Single changes in a minibinder against a gamma-butyrobetaine hydroxylase-like domain

The target is a gamma-butyrobetaine hydroxylase-like N-terminal domain-containing protein. Its binding site was made of two stretches of beta strand, the loops beside them and a tryptophan from a helix.

Target sequence: MLTPTKIHYHKKSRELELVFSDNQAFRLSAEYLRVHSPSAEVRGHGQQLPILQFGKKDVAIQNIEAAGNYALKITFDDGHDTGLYSWEYLYNIGKNQEELWQMYLSRLEKEGKTRDTSVIQIHQL

Starting sequence of the 63-residue minibinder: MSLLERLVQRIRDSGELDKDHEIVRVRHQVVDDDDNPDPNGKIAFLTIYYDDGSFQIFRLKLN

Co-folded model of the target and the binder:
Amino acid sequence: MLTPTKIHYHKKSRELELVFSDNQAFRLSAEYLRVHSPSAEVRGHGQQLPILQFGKKDVAIQNIEAAGNYALKITFDDGHDTGLYSWEYLYNIGKNQEELWQMYLSRLEKEGKTRDTSVIQIHQL
Amino acid sequence: MSLLERLVQRIRDSGELDKDHEIVRVRHQVVDDDDNPDPNGKIAFLTIYYDDGSFQIFRLKLN
């Protein structure tokens, strides 16, 4: 089994750095991890497409802890904490990052959504 | 020395700590060979938190 030999979250860039036992190295943004979360609420059920995650450009990782069964639980600062990221899953989305990111951007465009975080300006409340 | 202190020292001696930042918190979790929490397990996850909000995670075999 491929296992990570380095796990480092860089707060300023909001990237998770991973190096695996085969010396493959990946830097995965918190946004990329968030919009590709393996949780049921993102992945969908049955034969439906994954639920499009948008507006996550500024998301950060708040915490990471061991979840058992060779997986990490990643908690994001938007409150999402239901994704269990296995070593195998992390390796796969790391290796295929360019393709998966372009597919995500294309889907955003087709569905008229944006990466930009929604800001609610409150006036005279 | 506590287990946590021994693990931190082991990583410090290996040169894997981020020398550009101060450690503000450390924690560990002992797990079995499947990474399930187990106080009798032979593996520990060590998390090092730094003053800039970054952190590192190490998966270490216990002797």

All the structures and outcomes here were computed rather than measured, by predicting each complex and assessing its interface.

In the starting model, the binder's third strand paired with a target strand, with backbone hydrogen bonds from binder Phe55 and Ile57 to target Tyr9 and Ile7. Binder Phe45 rested against target Ala66 and Trp87, binder Arg27 and Tyr49 hydrogen-bonded to target Asn63, and the binder's Asp33 to Asp35 loop met the target's Gly68 to Tyr70 loop. Each mutant carried one change and was compared with the parent sequence, meaning the best design up to that point.

The first mutant was Phe55His, in the binder's third strand. Besides pairing with the backbone of target Tyr9, Phe55 laid its ring against that residue and target Ile64. Introducing the histidine sharply decreased predicted affinity. The mutant could not be placed reliably on the target, so there were no new contacts to read. A smaller, more polar ring was probably a poor cover for this hydrophobic patch.

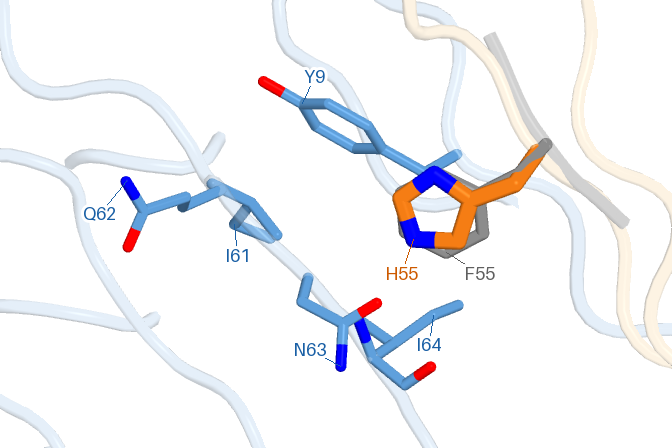
Phe55His, with the old side chain in gray, the new one in orange, and target Tyr9, Ile61, Gln62, Asn63 and Ile64 in blue. Throughout, dashed lines are the polar contacts of just the one model drawn; some don't hold up in repeat predictions, and the text doesn't count them.

Next came Gly53Tyr, in the same strand, where the glycine only grazed target Lys11. The change badly hurt predicted binding, and no trustworthy complex emerged. Glycine fits tight spaces and backbone angles that other residues cannot, so tyrosine may have distorted the entry into the strand.

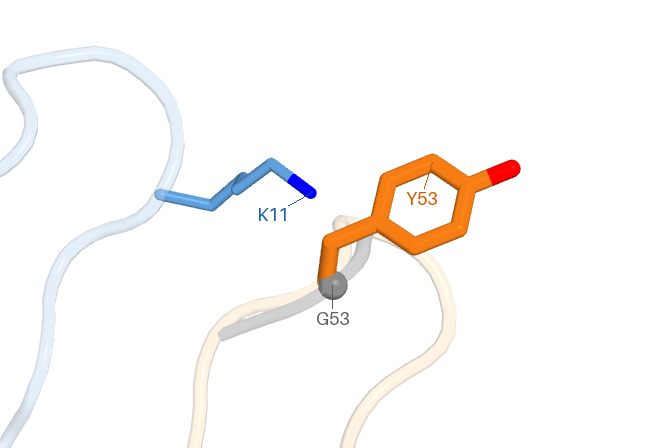
Gly53Tyr, laid onto the parent's pose, beside target Lys11.

Ile57Phe altered a residue that paired with the backbone of target Ile7 and nestled against target Ile7 and Ile64. According to the structural model, it greatly decreased binding, leaving the binder's position uncertain. Both side chains are hydrophobic, so shape was the likely problem: a long, flat ring may not have fitted where the branched isoleucine did.

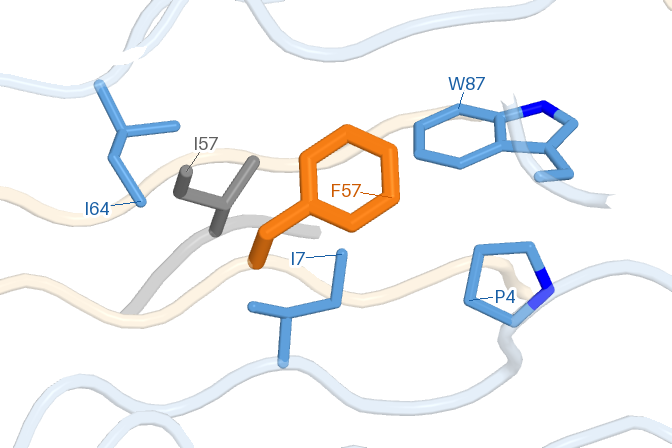
Ile57Phe among target Pro4, Ile7, Ile64 and Trp87.

Asp35His fell in the binder's acidic loop, where the aspartate made a backbone hydrogen bond with target Gly68 and leaned on Gly68 and Tyr70. With this change, affinity was expected to fall steeply. The prediction settled on no dependable arrangement. Histidine could in principle make the same backbone bond, so the aspartate side chain may have mattered for the loop's shape or charge.

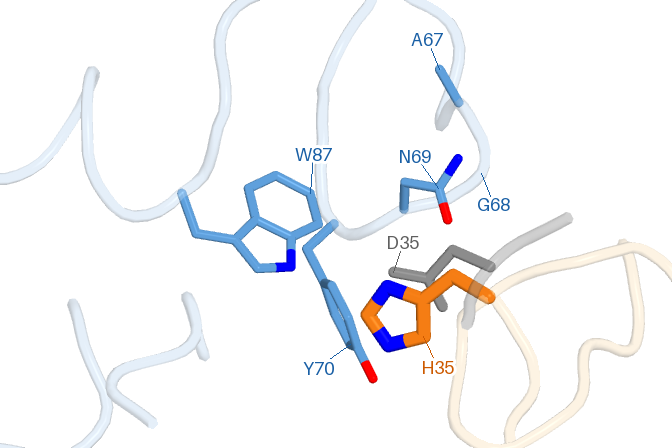
Asp35His with target Ala67, Gly68, Asn69, Tyr70 and Trp87.

Ser54Trp replaced a third-strand serine that lightly brushed the target from His8 to Lys11. If this change were made, the model suggested, binding would be severely compromised. No convincing binding mode was found, perhaps because the bulky indole crowded the paired strands.

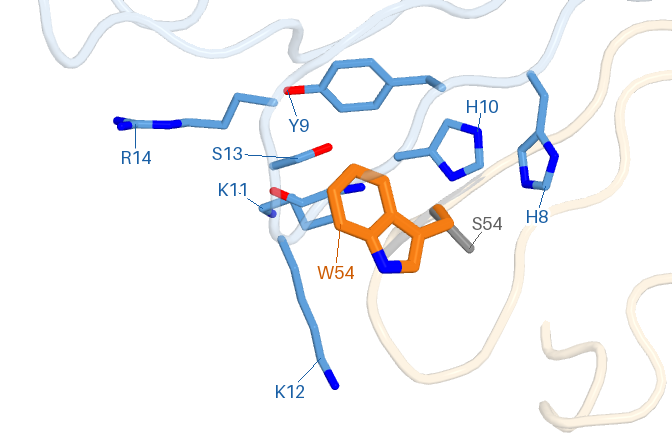
Ser54Trp, superimposed on the parent's pose, alongside target His8 through Arg14.

Asp52Ile lay in the loop leading into the third strand, where the aspartate made only glancing contact with target Lys11. The bottom line was much poorer predicted binding, with no well-defined complex. So slight a contact did not explain the loss, though aspartate often stabilizes turns and might also have been attracted to the lysine.

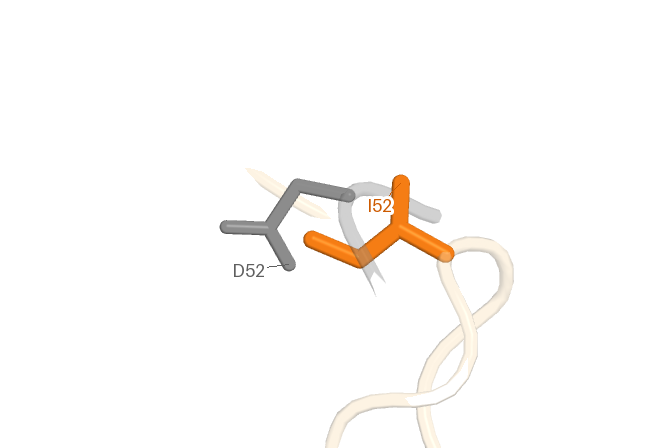
Asp52Ile, with no target residue close enough to be drawn.

Asp52Trp put a large aromatic residue at the same position near target Lys11. Introducing it greatly lowered modelled affinity, and again the binder had no secure placement. That two such different shapes fared alike pointed to the loss of the aspartate as the cause.

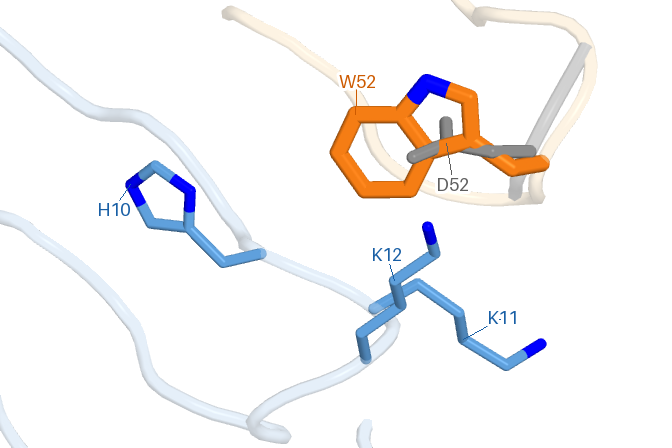
Asp52Trp, laid onto the parent's pose, near target His10, Lys11 and Lys12.

Over in the binder's first strand, Gln29Arg replaced a glutamine that scarcely reached target Ala66. It helped predicted binding greatly, and the mutant became the parent sequence. Arg29 formed a salt bridge with target Glu65 and a hydrogen bond to the backbone of target Ala66. Elsewhere, binder Val31 settled against target Gly68 and Asn69, and binder Phe45 also reached Asn69. Binder Arg27 lost its hydrogen bonds to target Asn63 and Ile64, and binder Asp33 lost its bond to target Tyr70. A long, positive side chain meeting the glutamate probably drove the gain, although the added packing may have contributed.

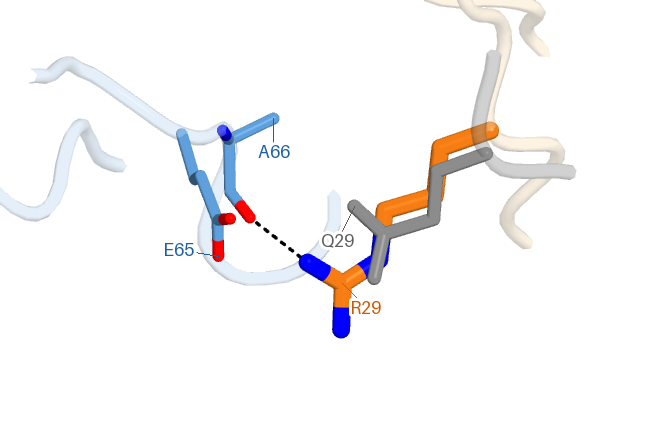
Gln29Arg with target Glu65 and Ala66.

Asp35Gly was made in this new parent, in which Asp35 merely skimmed target Met1. The structural model indicated a large decrease in binding. Gly35 made faint contact with target Gly68 and Asn69, while binder Val31 lost its packing on both. Since histidine had also fared badly here, the aspartate plausibly organized the loop, and in this parent that may have helped keep Val31 in place.

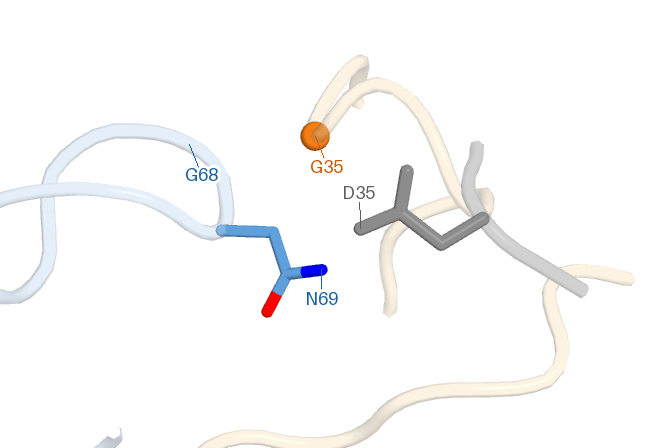
Asp35Gly, with the parent binder laid onto the mutant's pose, beside target Gly68 and Asn69.

Asp52Val returned to the loop aspartate, which still just touched target Lys11. With valine there, affinity was predicted to drop heavily, and the model gave no reliable docking. Valine, like isoleucine, branches close to the backbone and often suits turns poorly, and it also removed the charge.

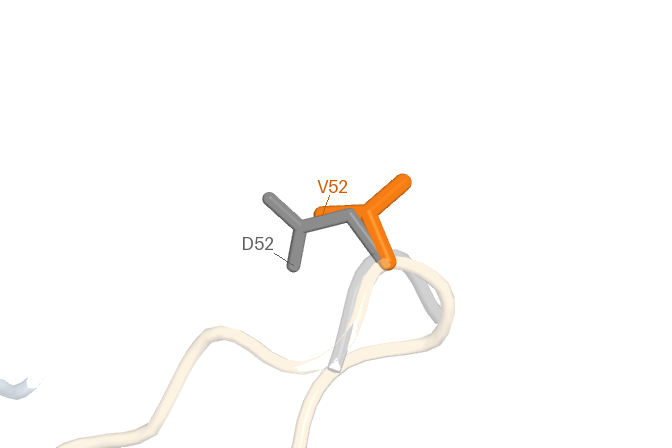
Asp52Val, superimposed on the parent's pose, with no target residue near enough to show.

Asp52Tyr exchanged that same aspartate, at the fringe of target Lys11, for a ring bearing a hydroxyl. Were it made, binding would be expected to suffer greatly. The complex was again ill defined. Every replacement tried here was uncharged and more hydrophobic, which suggested a need for aspartate's charge or its turn-forming habits, without distinguishing the two.

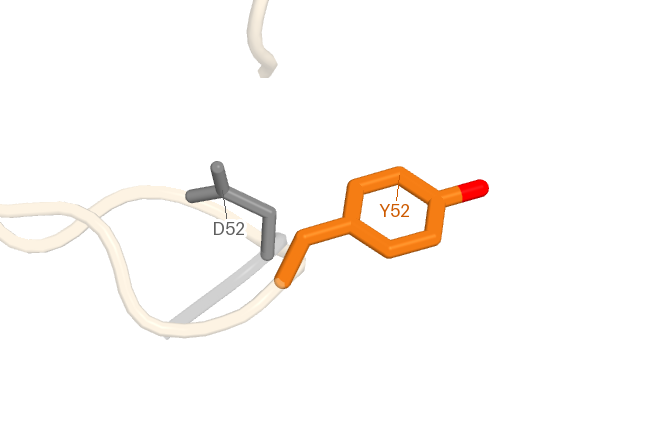
Asp52Tyr, laid onto the parent's pose, with no target residue within drawing distance.

Gln56Met lay between Phe55 and Ile57 in the third strand, where the glutamine rested on target His8. The upshot was improved predicted binding, a clear gain though smaller than that from Gln29Arg, and the change joined Arg29 in the parent sequence. Met56 kept the contact with target His8, and binder Phe58 now lay against target Lys6. Strand side chains alternate, so positions 56 and 58 shared the face opposite Phe55 and Ile57. A less polar residue there probably suited the histidine ring and the hydrocarbon part of the lysine.

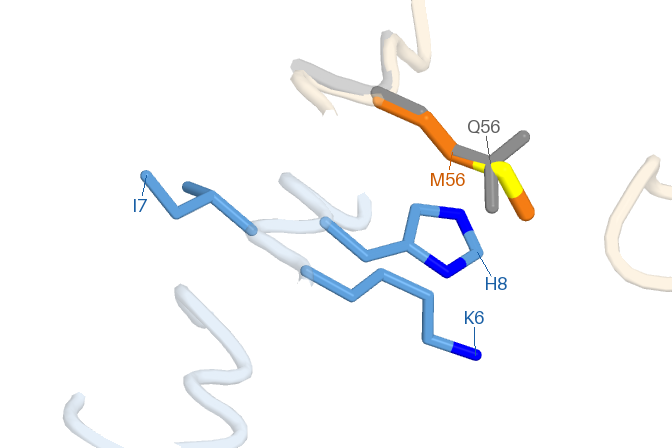
Gln56Met across from target Lys6, Ile7 and His8.

Arg59Thr came further along that strand. In the parent, Arg59 hydrogen-bonded to target Thr3 and Asn69, lay against target Thr3 and Pro4, and paired with the backbone of target Thr5. Introducing threonine cut predicted affinity drastically, and no credible placement remained. Threonine is comfortable in strands, but it was presumably too short to span the two target loops.

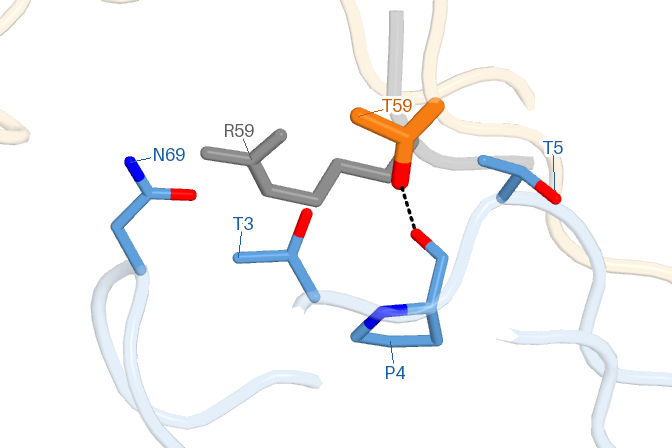
Arg59Thr with target Thr3, Pro4, Thr5 and Asn69.

Then there was Val31Ile, in the first strand, where the valine sat against target Gly68 and Asn69. It made little difference to predicted binding, and the parent kept valine. Ile31 touched the same residues, while binder Met56 gained contact with target Lys6 and binder Phe45 lost contact with target Asn69. The target loop seemed to accommodate the extra carbon without benefiting from it.

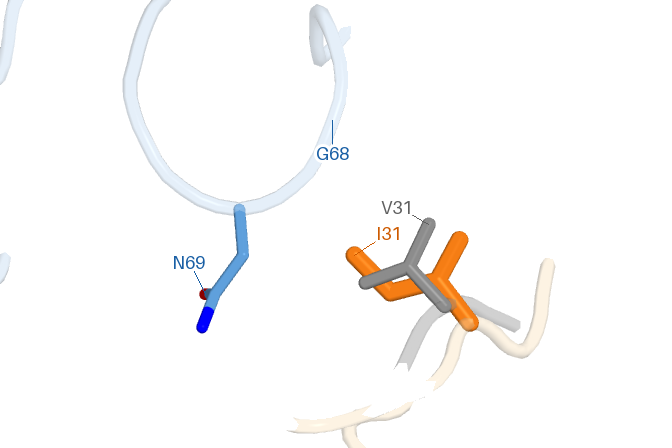
Val31Ile beside target Gly68 and Asn69.

Arg59Ser put a small polar residue in place of the arginine that engaged target Thr3, Pro4, Thr5 and Asn69. According to the model, binding decreased greatly. Ser59 made only marginal contact with target Pro4 and Thr5, and the hydrogen bonds were gone, including the backbone one. Together with the threonine result, this suggested that arginine's reach helped hold down this end of the strand.

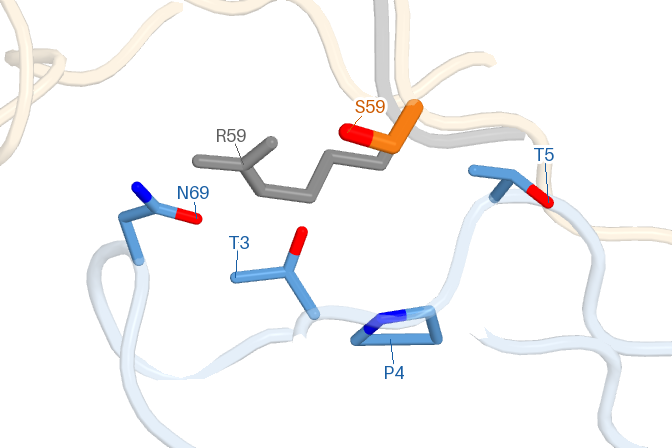
Arg59Ser with target Thr3, Pro4, Thr5 and Asn69.

Arg27Phe changed a first-strand arginine that, in the current parent, once again hydrogen-bonded to the backbone of target Ile64. With this substitution, affinity was expected to decline sharply. Phe27 found no lasting contact with the target. Binder Asp33, Asp34 and Asp35 gained hydrogen bonds to target Tyr70, Asn69 and Trp87, respectively, but binder Val31 came away from target Gly68 and Asn69, and binder Phe45 from Asn69. A phenyl ring cannot replace arginine's hydrogen bond, and the binder apparently shifted into a less favorable fit.

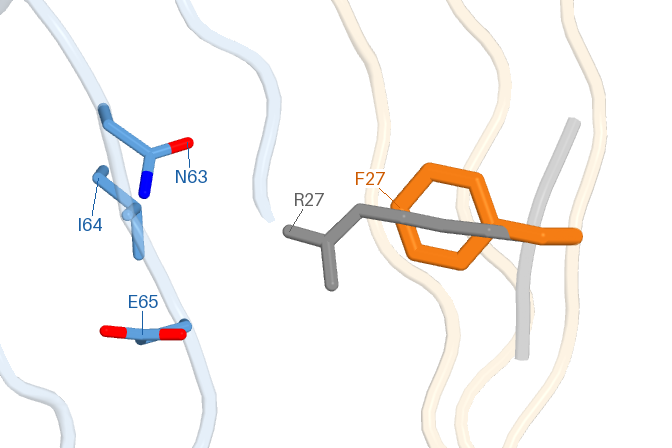
Arg27Phe near target Asn63, Ile64 and Glu65.

Met56Ile revisited the methionine lying on target His8. If it were made, the prediction ran, binding would be essentially untouched, so methionine stayed. Ile56 contacted target Lys6 as well as His8, with no evident net benefit. The similar showing of the two residues suggested that nonpolar character mattered more here than exact shape.

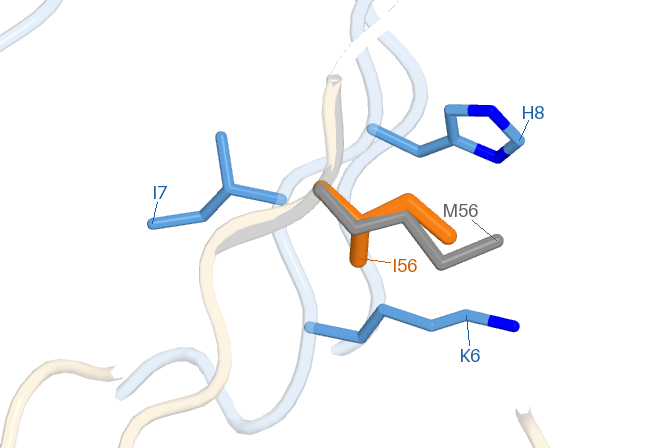
Met56Ile across from target Lys6, Ile7 and His8.

The best design overall carried Gln29Arg and Gln56Met. It was predicted to bind far better than the starting design, and its interface was modelled with confidence.

Final sequence: MSLLERLVQRIRDSGELDKDHEIVRVRHRVVDDDDNPDPNGKIAFLTIYYDDGSFMIFRLKLN

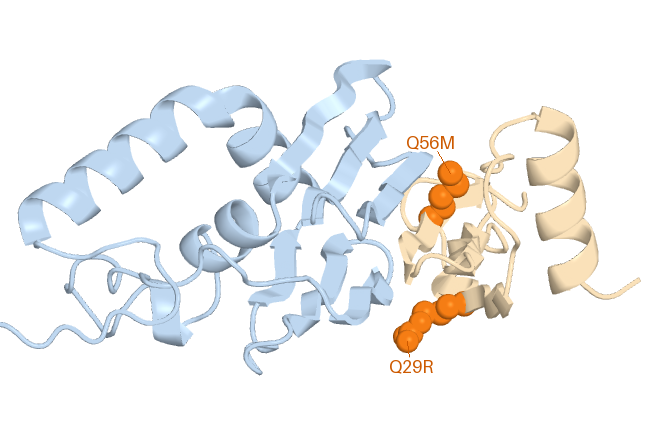
The whole final complex, with the target in pale blue, the binder in pale orange, and the changed side chains, Arg29 and Met56, as orange spheres.

For this target, the predictions favored a binder strand paired with the backbone of target Thr5, Ile7 and Tyr9. On one face of that strand, they favored Phe55 and Ile57 over the hydrophobic patch of target Ile7, Tyr9 and Ile64, and a long, hydrogen-bonding Arg59 reaching target Thr3 and Asn69. On the other, they favored methionine or isoleucine at binder position 56 against target His8, with binder Phe58 on target Lys6. Beyond that strand, the preferred interface had binder Arg29 paired with target Glu65, binder Arg27 bonded to the backbone of target Ile64, valine or isoleucine at binder position 31 against target Gly68 and Asn69, and binder Phe45 on target Ala66, Asn69 and Trp87.

Within the binder, the predictions argued against a polar ring at position 55, an aromatic ring at 27 or 57, and a short side chain at 59. They also favored keeping Gly53 and Ser54 small and retaining Asp35 and Asp52. These residues made little contact with the target in the best design, yet every replacement tried for them was predicted to weaken binding greatly.